Q: The target is an ArsR/SmtB family transcription factor from Clostridium algidicarnis. What is its binding site like?

A: It is mostly helical, with strands and loops alongside, and it mixes nonpolar side chains with polar and charged ones.

Q: Here is the target sequence: MNFIDKLINYFKLLSDETRLRIMVLLFHNEFCVCQICGITGISQPNVSKHLARLRDMGLVKDERKEQYTFYSLNIKDKLFENILEDIVTSVNDYPTLKSDKEKSKAAAKYIELTSMH

And here is the starting minibinder, 82 residues long: SVKEIFDYFKSQYKNEDYVFLDSIEYFIENGIDLKEVLNYFADYFGLDDDDDDDEDPEEALFRVLDMLLGKEGFEYFIKNLQ

Computed backbone of the complex, before any changes:
Amino acid sequence: MNFIDKLINYFKLLSDETRLRIMVLLFHNEFCVCQICGITGISQPNVSKHLARLRDMGLVKDERKEQYTFYSLNIKDKLFENILEDIVTSVNDYPTLKSDKEKSKAAAKYIELTSMH
Amino acid sequence: SVKEIFDYFKSQYKNEDYVFLDSIEYFIENGIDLKEVLNYFADYFGLDDDDDDDEDPEEALFRVLDMLLGKEGFEYFIKNLQ
Repeated sequence: MNFIDKLINYFKLLSDETRLRIMVLLFHNEFCVCQICGITGISQPNVSKHLARLRDMGLVKDERKEQYTFYSLNIKDKLFENILEDIVTSVNDYPTLKSDKEKSKAAAKYIELTSMH
Repeated sequence: SVKEIFDYFKSQYKNEDYVFLDSIEYFIENGIDLKEVLNYFADYFGLDDDDDDDEDPEEALFRVLDMLLGKEGFEYFIKNLQ
């Protein structure tokens, strides 16, 4: 892959609202499909479709934890990571992203409860 | 119907991964036409015209099923698809 095609592909990924919201949510935390659906209000088939595309591109990894599969970002390209981080630090300027962040606090709490002592 | 059976499994499980795995197992064990199952899931995931991507809808569907079923479950499905 040459440099310009790589950069173009990053912007194509970010140009879809569902994919953008998923990547922003996964930047600092891992979530299962049902949590992503609950946070964003996006349908399960749509979330799963975009996760599968991101996973196939090597940008998302999955890990089975008992009854659930959790998804997290696997971004190795520093430019793409920096672009996404700038978006993440700006979420409060975009009502949809701000709402996702606020709702994600309850989902993160659920994850912490499943790791009991 | 494929939809009715799948909706039944959706009602029985919290975890979507088990919904797909158990549904596929049921379809195979009961001789349900797997071409009908593929058509249902292609529609369910909206893979036929939801994106400007030039990707074959069947390849996109297999990508989703590989993720949801896991390696062993996907291989079981593909083996029975012929």

How is each replacement judged?

A: Each design is compared with its parent, the best design so far. All structures and effects come from computed predictions, not measurements.

Q: Binder Glu16, in helix 2, grazes target Gln44. Is E16T better, worse or the same as the parent for binding?

A: About the same, as predicted. Thr16 rests against target Gln67 and Tyr68, but those contacts seem to add little. The parent stays.

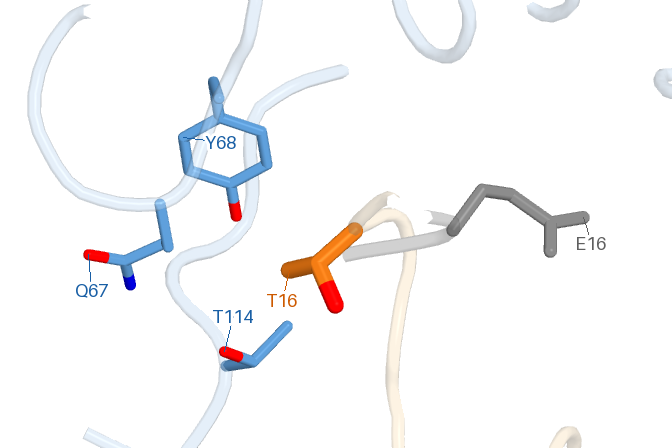
E16T with target Gln67, Tyr68 and Thr114, showing the old side chain in gray, the new in orange and target residues in blue. Each close-up shows one of several predicted models, with close polar atoms joined by dashes; the text goes by what most predictions agree on, which may be fewer bonds.

Q: Binder Lys14, in a loop, just brushes target Tyr68. Does K14F improve recognition of the target?

A: No, predicted recognition is essentially unaffected. Phe14 also only skims Tyr68, so the ring probably buries little surface. Lys14 stays.

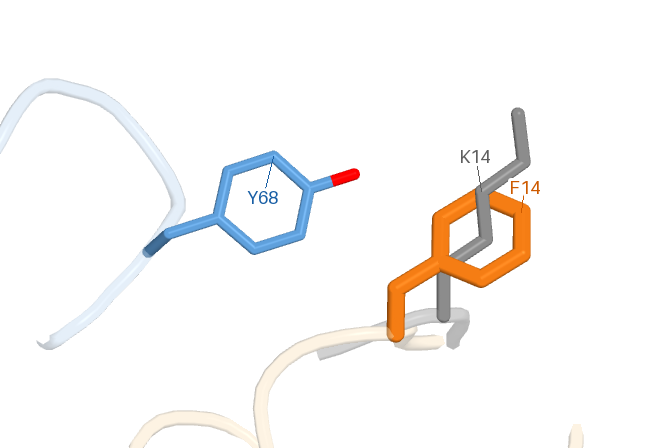
K14F beside target Tyr68.

Q: Binder Asp66, in helix 4, forms a salt bridge with target Arg55. Suppose D66F is introduced. What happens to binding?

A: Probably little change, by prediction, so Asp66 remains. Phe66 hardly reaches Arg55. Binder Val64 gains contact with target Ser48, while binder Asp51 comes near the like-charged target Asp16. The salt bridge appears dispensable here.

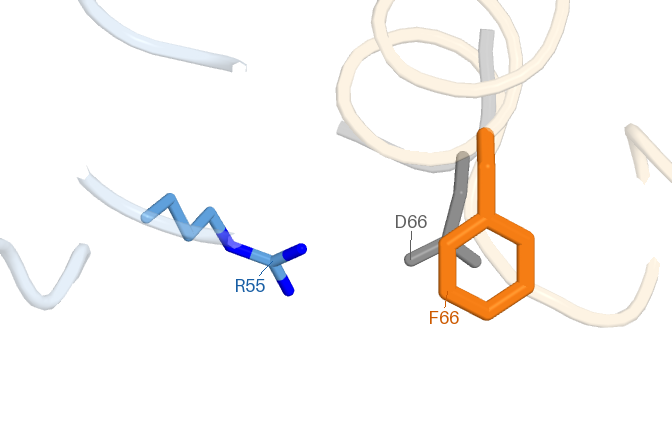
D66F beside target Arg55.

Q: Binder Leu47, in a loop, lies against target Lys49. What is the predicted binding consequence of L47Y?

A: None. Tyr47 lies against Lys49 too, and binder Val64 picks up target Ser48. Either side chain seems able to cover the lysine, and the parent is unchanged.

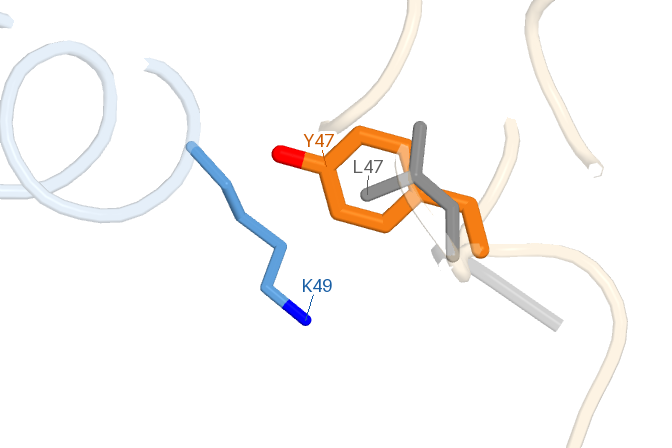
L47Y beside target Lys49.

Q: Binder Phe45, in helix 3, sits against target Pro45. What does F45Y do to the strength of the complex?

A: It is predicted to weaken it, so Phe45 stays. Tyr45 still meets the proline, and binder Glu55 gains a salt bridge with target Arg53. These contacts don't explain the decline, though the added hydroxyl may be costly to bury.

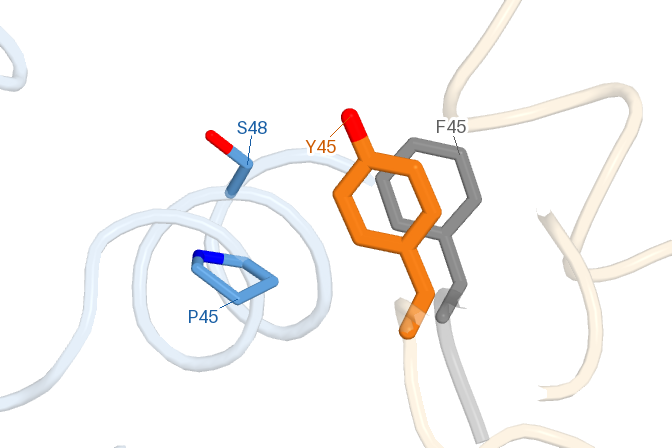
F45Y with target Pro45 and Ser48.

Q: Say F45I replaces that same ring on target Pro45. Gain, loss or no real change in binding?

A: A large predicted loss, and the design is dropped. No reliable binding arrangement emerges. Short, branched isoleucine probably cannot supply the flat face that phenylalanine offers the proline.

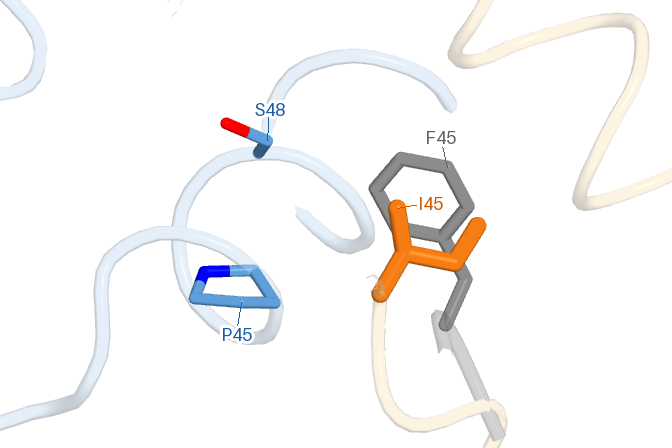
F45I with target Pro45 and Ser48.

Q: Binder Leu68, in helix 4, lightly touches target Ser48. Does L68T bind better, worse or the same?

A: Worse, in the prediction, so Leu68 stays. Thr68 has no consistent target contact, although binder Glu55 pairs with target Arg53 and binder Val64 meets Ser48. Leucine may support the binder's own helix and packing better than threonine.

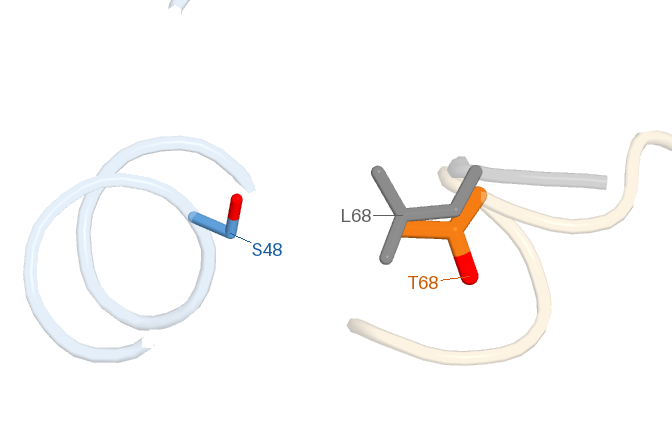
L68T near target Ser48.

Q: Binder Tyr44, in helix 3, also leans on target Pro45. Does Y44K improve recognition?

A: No, predicted recognition worsens sharply, and Tyr44 is retained. The binder cannot be placed with confidence. Lysine removes a ring that likely cradles the proline, and brings positive charge toward a site already rich in it.

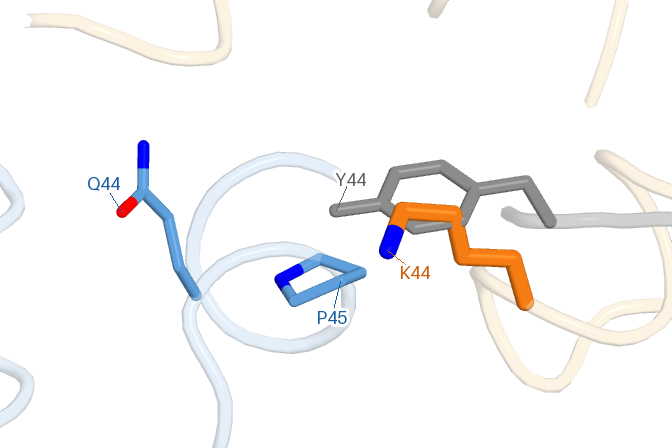
Y44K with target Gln44 and Pro45.

Q: Binder Met67, in helix 4, nestles among target Ser48, Leu51, Ala52, Arg55 and Tyr71. What would M67F do to binding?

A: It is expected to weaken it, so Met67 stays. Phe67 loses Ser48, keeps the others and adds a backbone hydrogen bond with Arg55. Binder Arg63 gains target Arg53, but binder Val64 leaves Ala52 and binder Asp66 loses its salt bridge. A rigid ring probably fits less easily than flexible methionine.

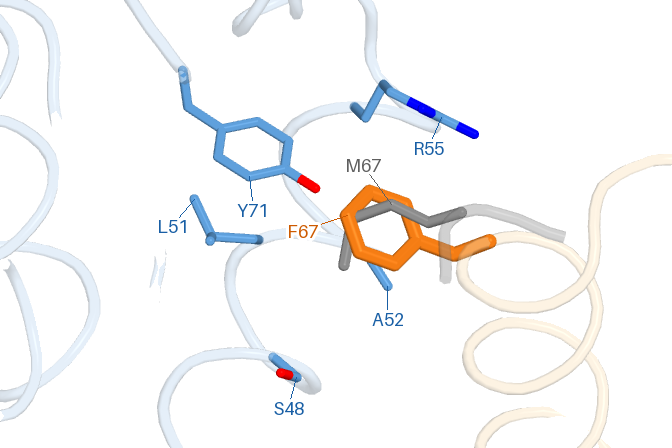
M67F among target Ser48, Leu51, Ala52, Arg55 and Tyr71.

Q: Binder Phe45 covers target Pro45, and binder Asp66 pairs with target Arg55. Briefly, what follows from F45M and D66S together?

A: A steep decline in predicted binding, and neither is kept. The complex has no dependable geometry. Earlier designs make the lost ring the likelier cause, but this pair doesn't separate the effects.

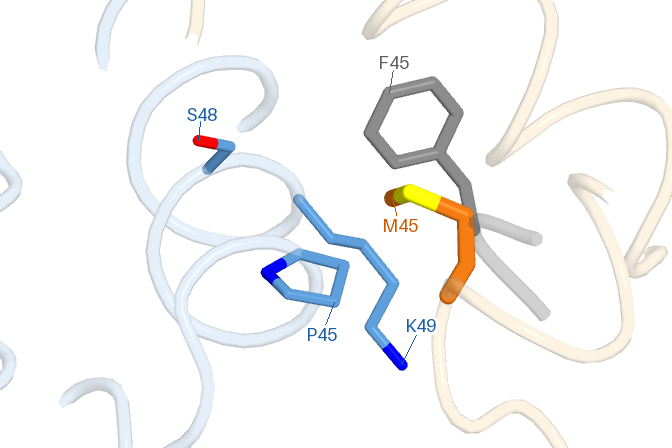
F45M with target Pro45, Ser48 and Lys49.

Q: Back at binder Glu16, which grazes target Gln44, what does E16P do to the complex?

A: It strengthens the modelled complex, and this design becomes the parent. Pro16 packs against target Val33 and Gln44. Its compact nonpolar ring may suit Val33, which threonine does not engage, and may steady the start of helix 2.

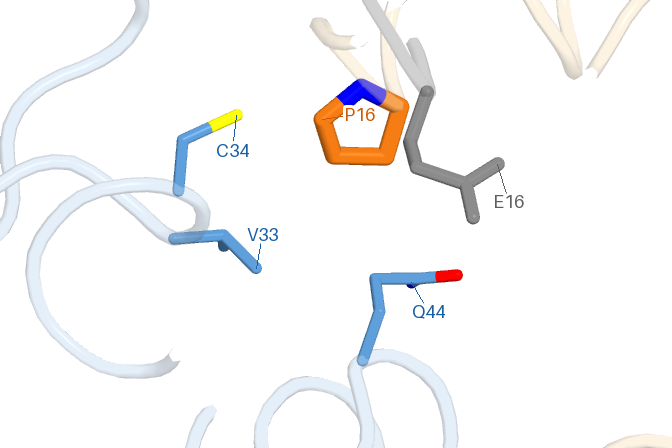
E16P with target Val33, Cys34 and Gln44.

Q: Say this parent takes F45R, replacing the ring against target Pro45. Gain, loss or no real change?

A: A large predicted loss, so Phe45 stays. No trustworthy placement is found. Arginine probably covers the proline poorly, and nearby target Lys49 may repel its charge.

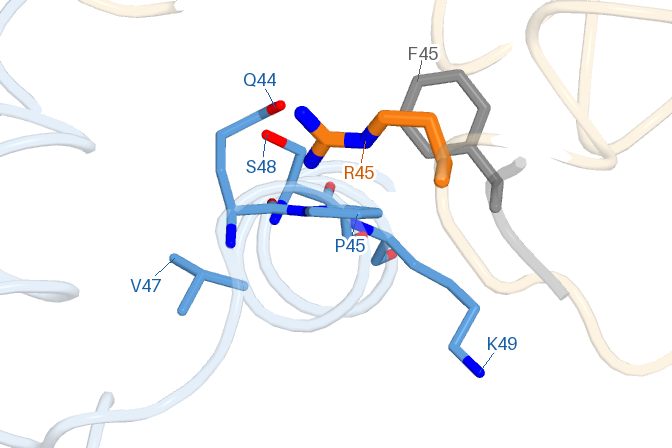
F45R overlaid on the parent's pose, with target Gln44, Pro45, Val47, Ser48 and Lys49.

Q: Binder Val64, in helix 4, contacts target Ala52. Is V64T better, worse or the same for binding?

A: Better, by prediction, and it is carried forward. Thr64 touches both target Ser48 and Ala52. Binder Phe45 gains a backbone hydrogen bond with target Lys49, and binder Arg63 gains packing against target Ala52 and Arg53. Threonine keeps valine's shape, while its hydroxyl may better suit this partly polar surface.

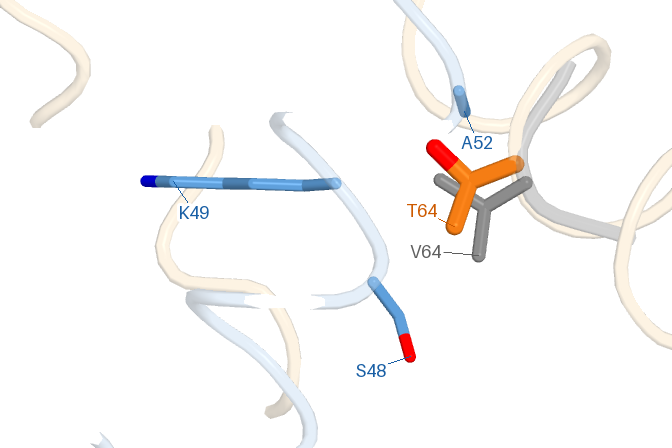
V64T with target Ser48, Lys49 and Ala52.

Q: Binder Asn15, in a loop, hydrogen-bonds to the backbone of target Gln67 and rests on Tyr68. Does N15E improve recognition?

A: Yes, predicted recognition improves, and Glu15 joins the parent. It loses the hydrogen bond but still rests on Tyr68, while binder Tyr18 gains contact with target Arg64. Negative charge may be welcome near that arginine, although Glu15 shows no salt bridge.

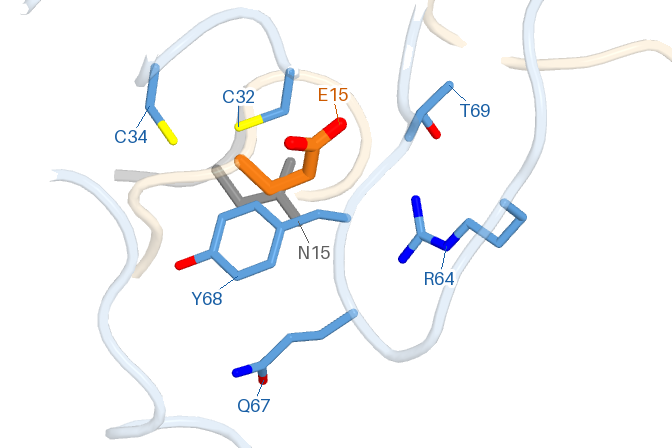
N15E with target Cys32, Cys34, Arg64, Gln67, Tyr68 and Thr69.

Q: Binder Leu21 in helix 2 and Ala42 in helix 3 make no consistent target contact. Suppose L21Q and A42I come together. What happens to binding?

A: It is predicted to improve, and both are kept. Neither new residue steadily touches the target. Binder Asp66 regains its bridge to target Arg55, while binder Glu55, Thr64 and Leu68 lose contacts with target Arg53, Lys49 and Ser48, respectively. The contacts don't explain the gain. The binder's own packing may shift, and neither replacement can be credited alone.

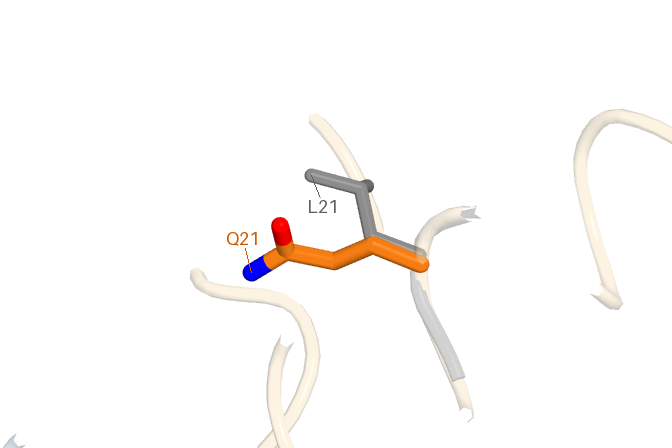
L21Q, with no target residue close enough to draw.

Q: Binder Glu15 rests on target Tyr68. What is the predicted consequence of E15T for binding?

A: Decline. Thr15 only brushes target Cys34, Gln67 and Tyr68. It probably lacks the reach that lets both asparagine and glutamate lie against Tyr68, and it also gives up the charge. Glu15 stays.

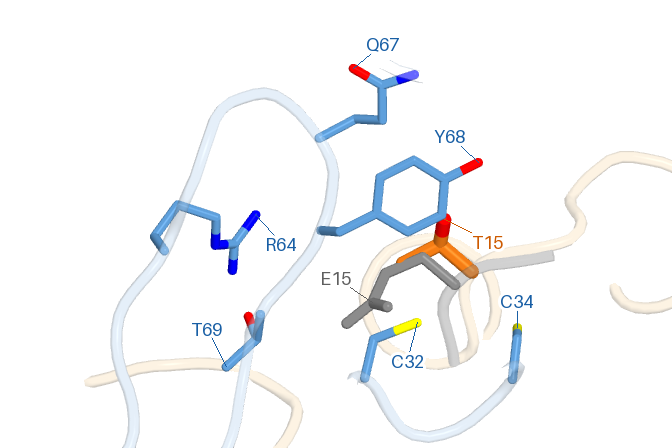
E15T with target Cys32, Cys34, Arg64, Gln67, Tyr68 and Thr69.

Q: Binder Tyr44 now hydrogen-bonds to target Gln44 as well as leaning on Pro45. What does Y44T do to the complex?

A: It greatly weakens it in the prediction, so the parent stands. No convincing arrangement appears. Threonine is probably too short to replace either interaction and, like lysine, has no ring.

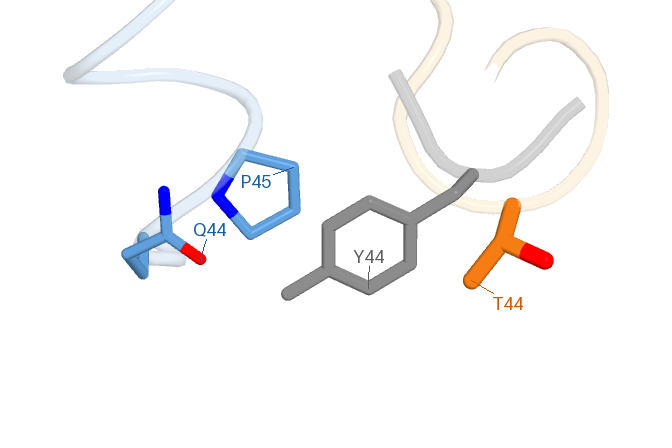
Y44T overlaid on the parent's pose, with target Gln44 and Pro45.

Q: Which design is best overall?

A: The one carrying N15E, E16P, L21Q, A42I and V64T. It is predicted to bind far better than the start, with a confidently modelled interface.

Its sequence is: SVKEIFDYFKSQYKEPDYVFQDSIEYFIENGIDLKEVLNYFIDYFGLDDDDDDDEDPEEALFRTLDMLLGKEGFEYFIKNLQ

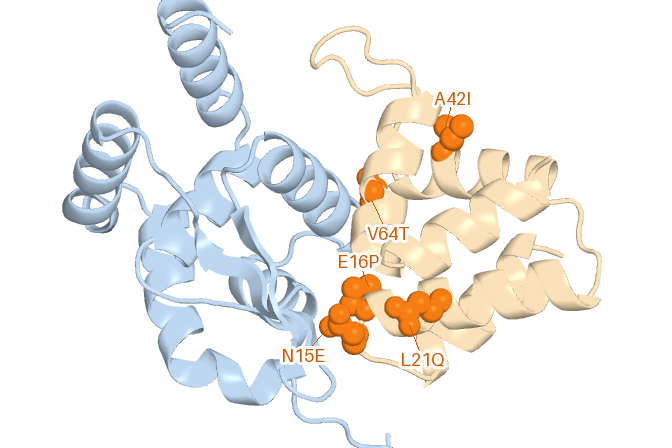
The whole final complex, with the target pale blue, the binder pale orange and side chains that differ from the start as orange spheres.

Q: What does this target want from a binder?

A: Above all, the predictions favor the aromatic rings of binder Tyr44 and Phe45 against target Pro45. In binder helix 4, they favor flexible Met67 among target Leu51, Ala52 and Tyr71, small polar Thr64 by target Ser48, and leucine over threonine at position 68. Binder Glu15 and Pro16 suit target Tyr68 and Val33, respectively, and binder Gln21 and Ile42 are favored as a pair.

Binder Asp17, Asp52, Asp53 and Asp66 form modelled salt bridges with target arginines, though the first three are untested and Asp66 seems replaceable. Binder Tyr18 and Arg63 also make contacts whose value is untested.

Extra rings at binder positions 14, 47 and 66 bring no predicted benefit. The predictions argue against phenylalanine at 67, threonine at 15, even an added hydroxyl at 45 and, most strongly, losing the ring at 44 or 45.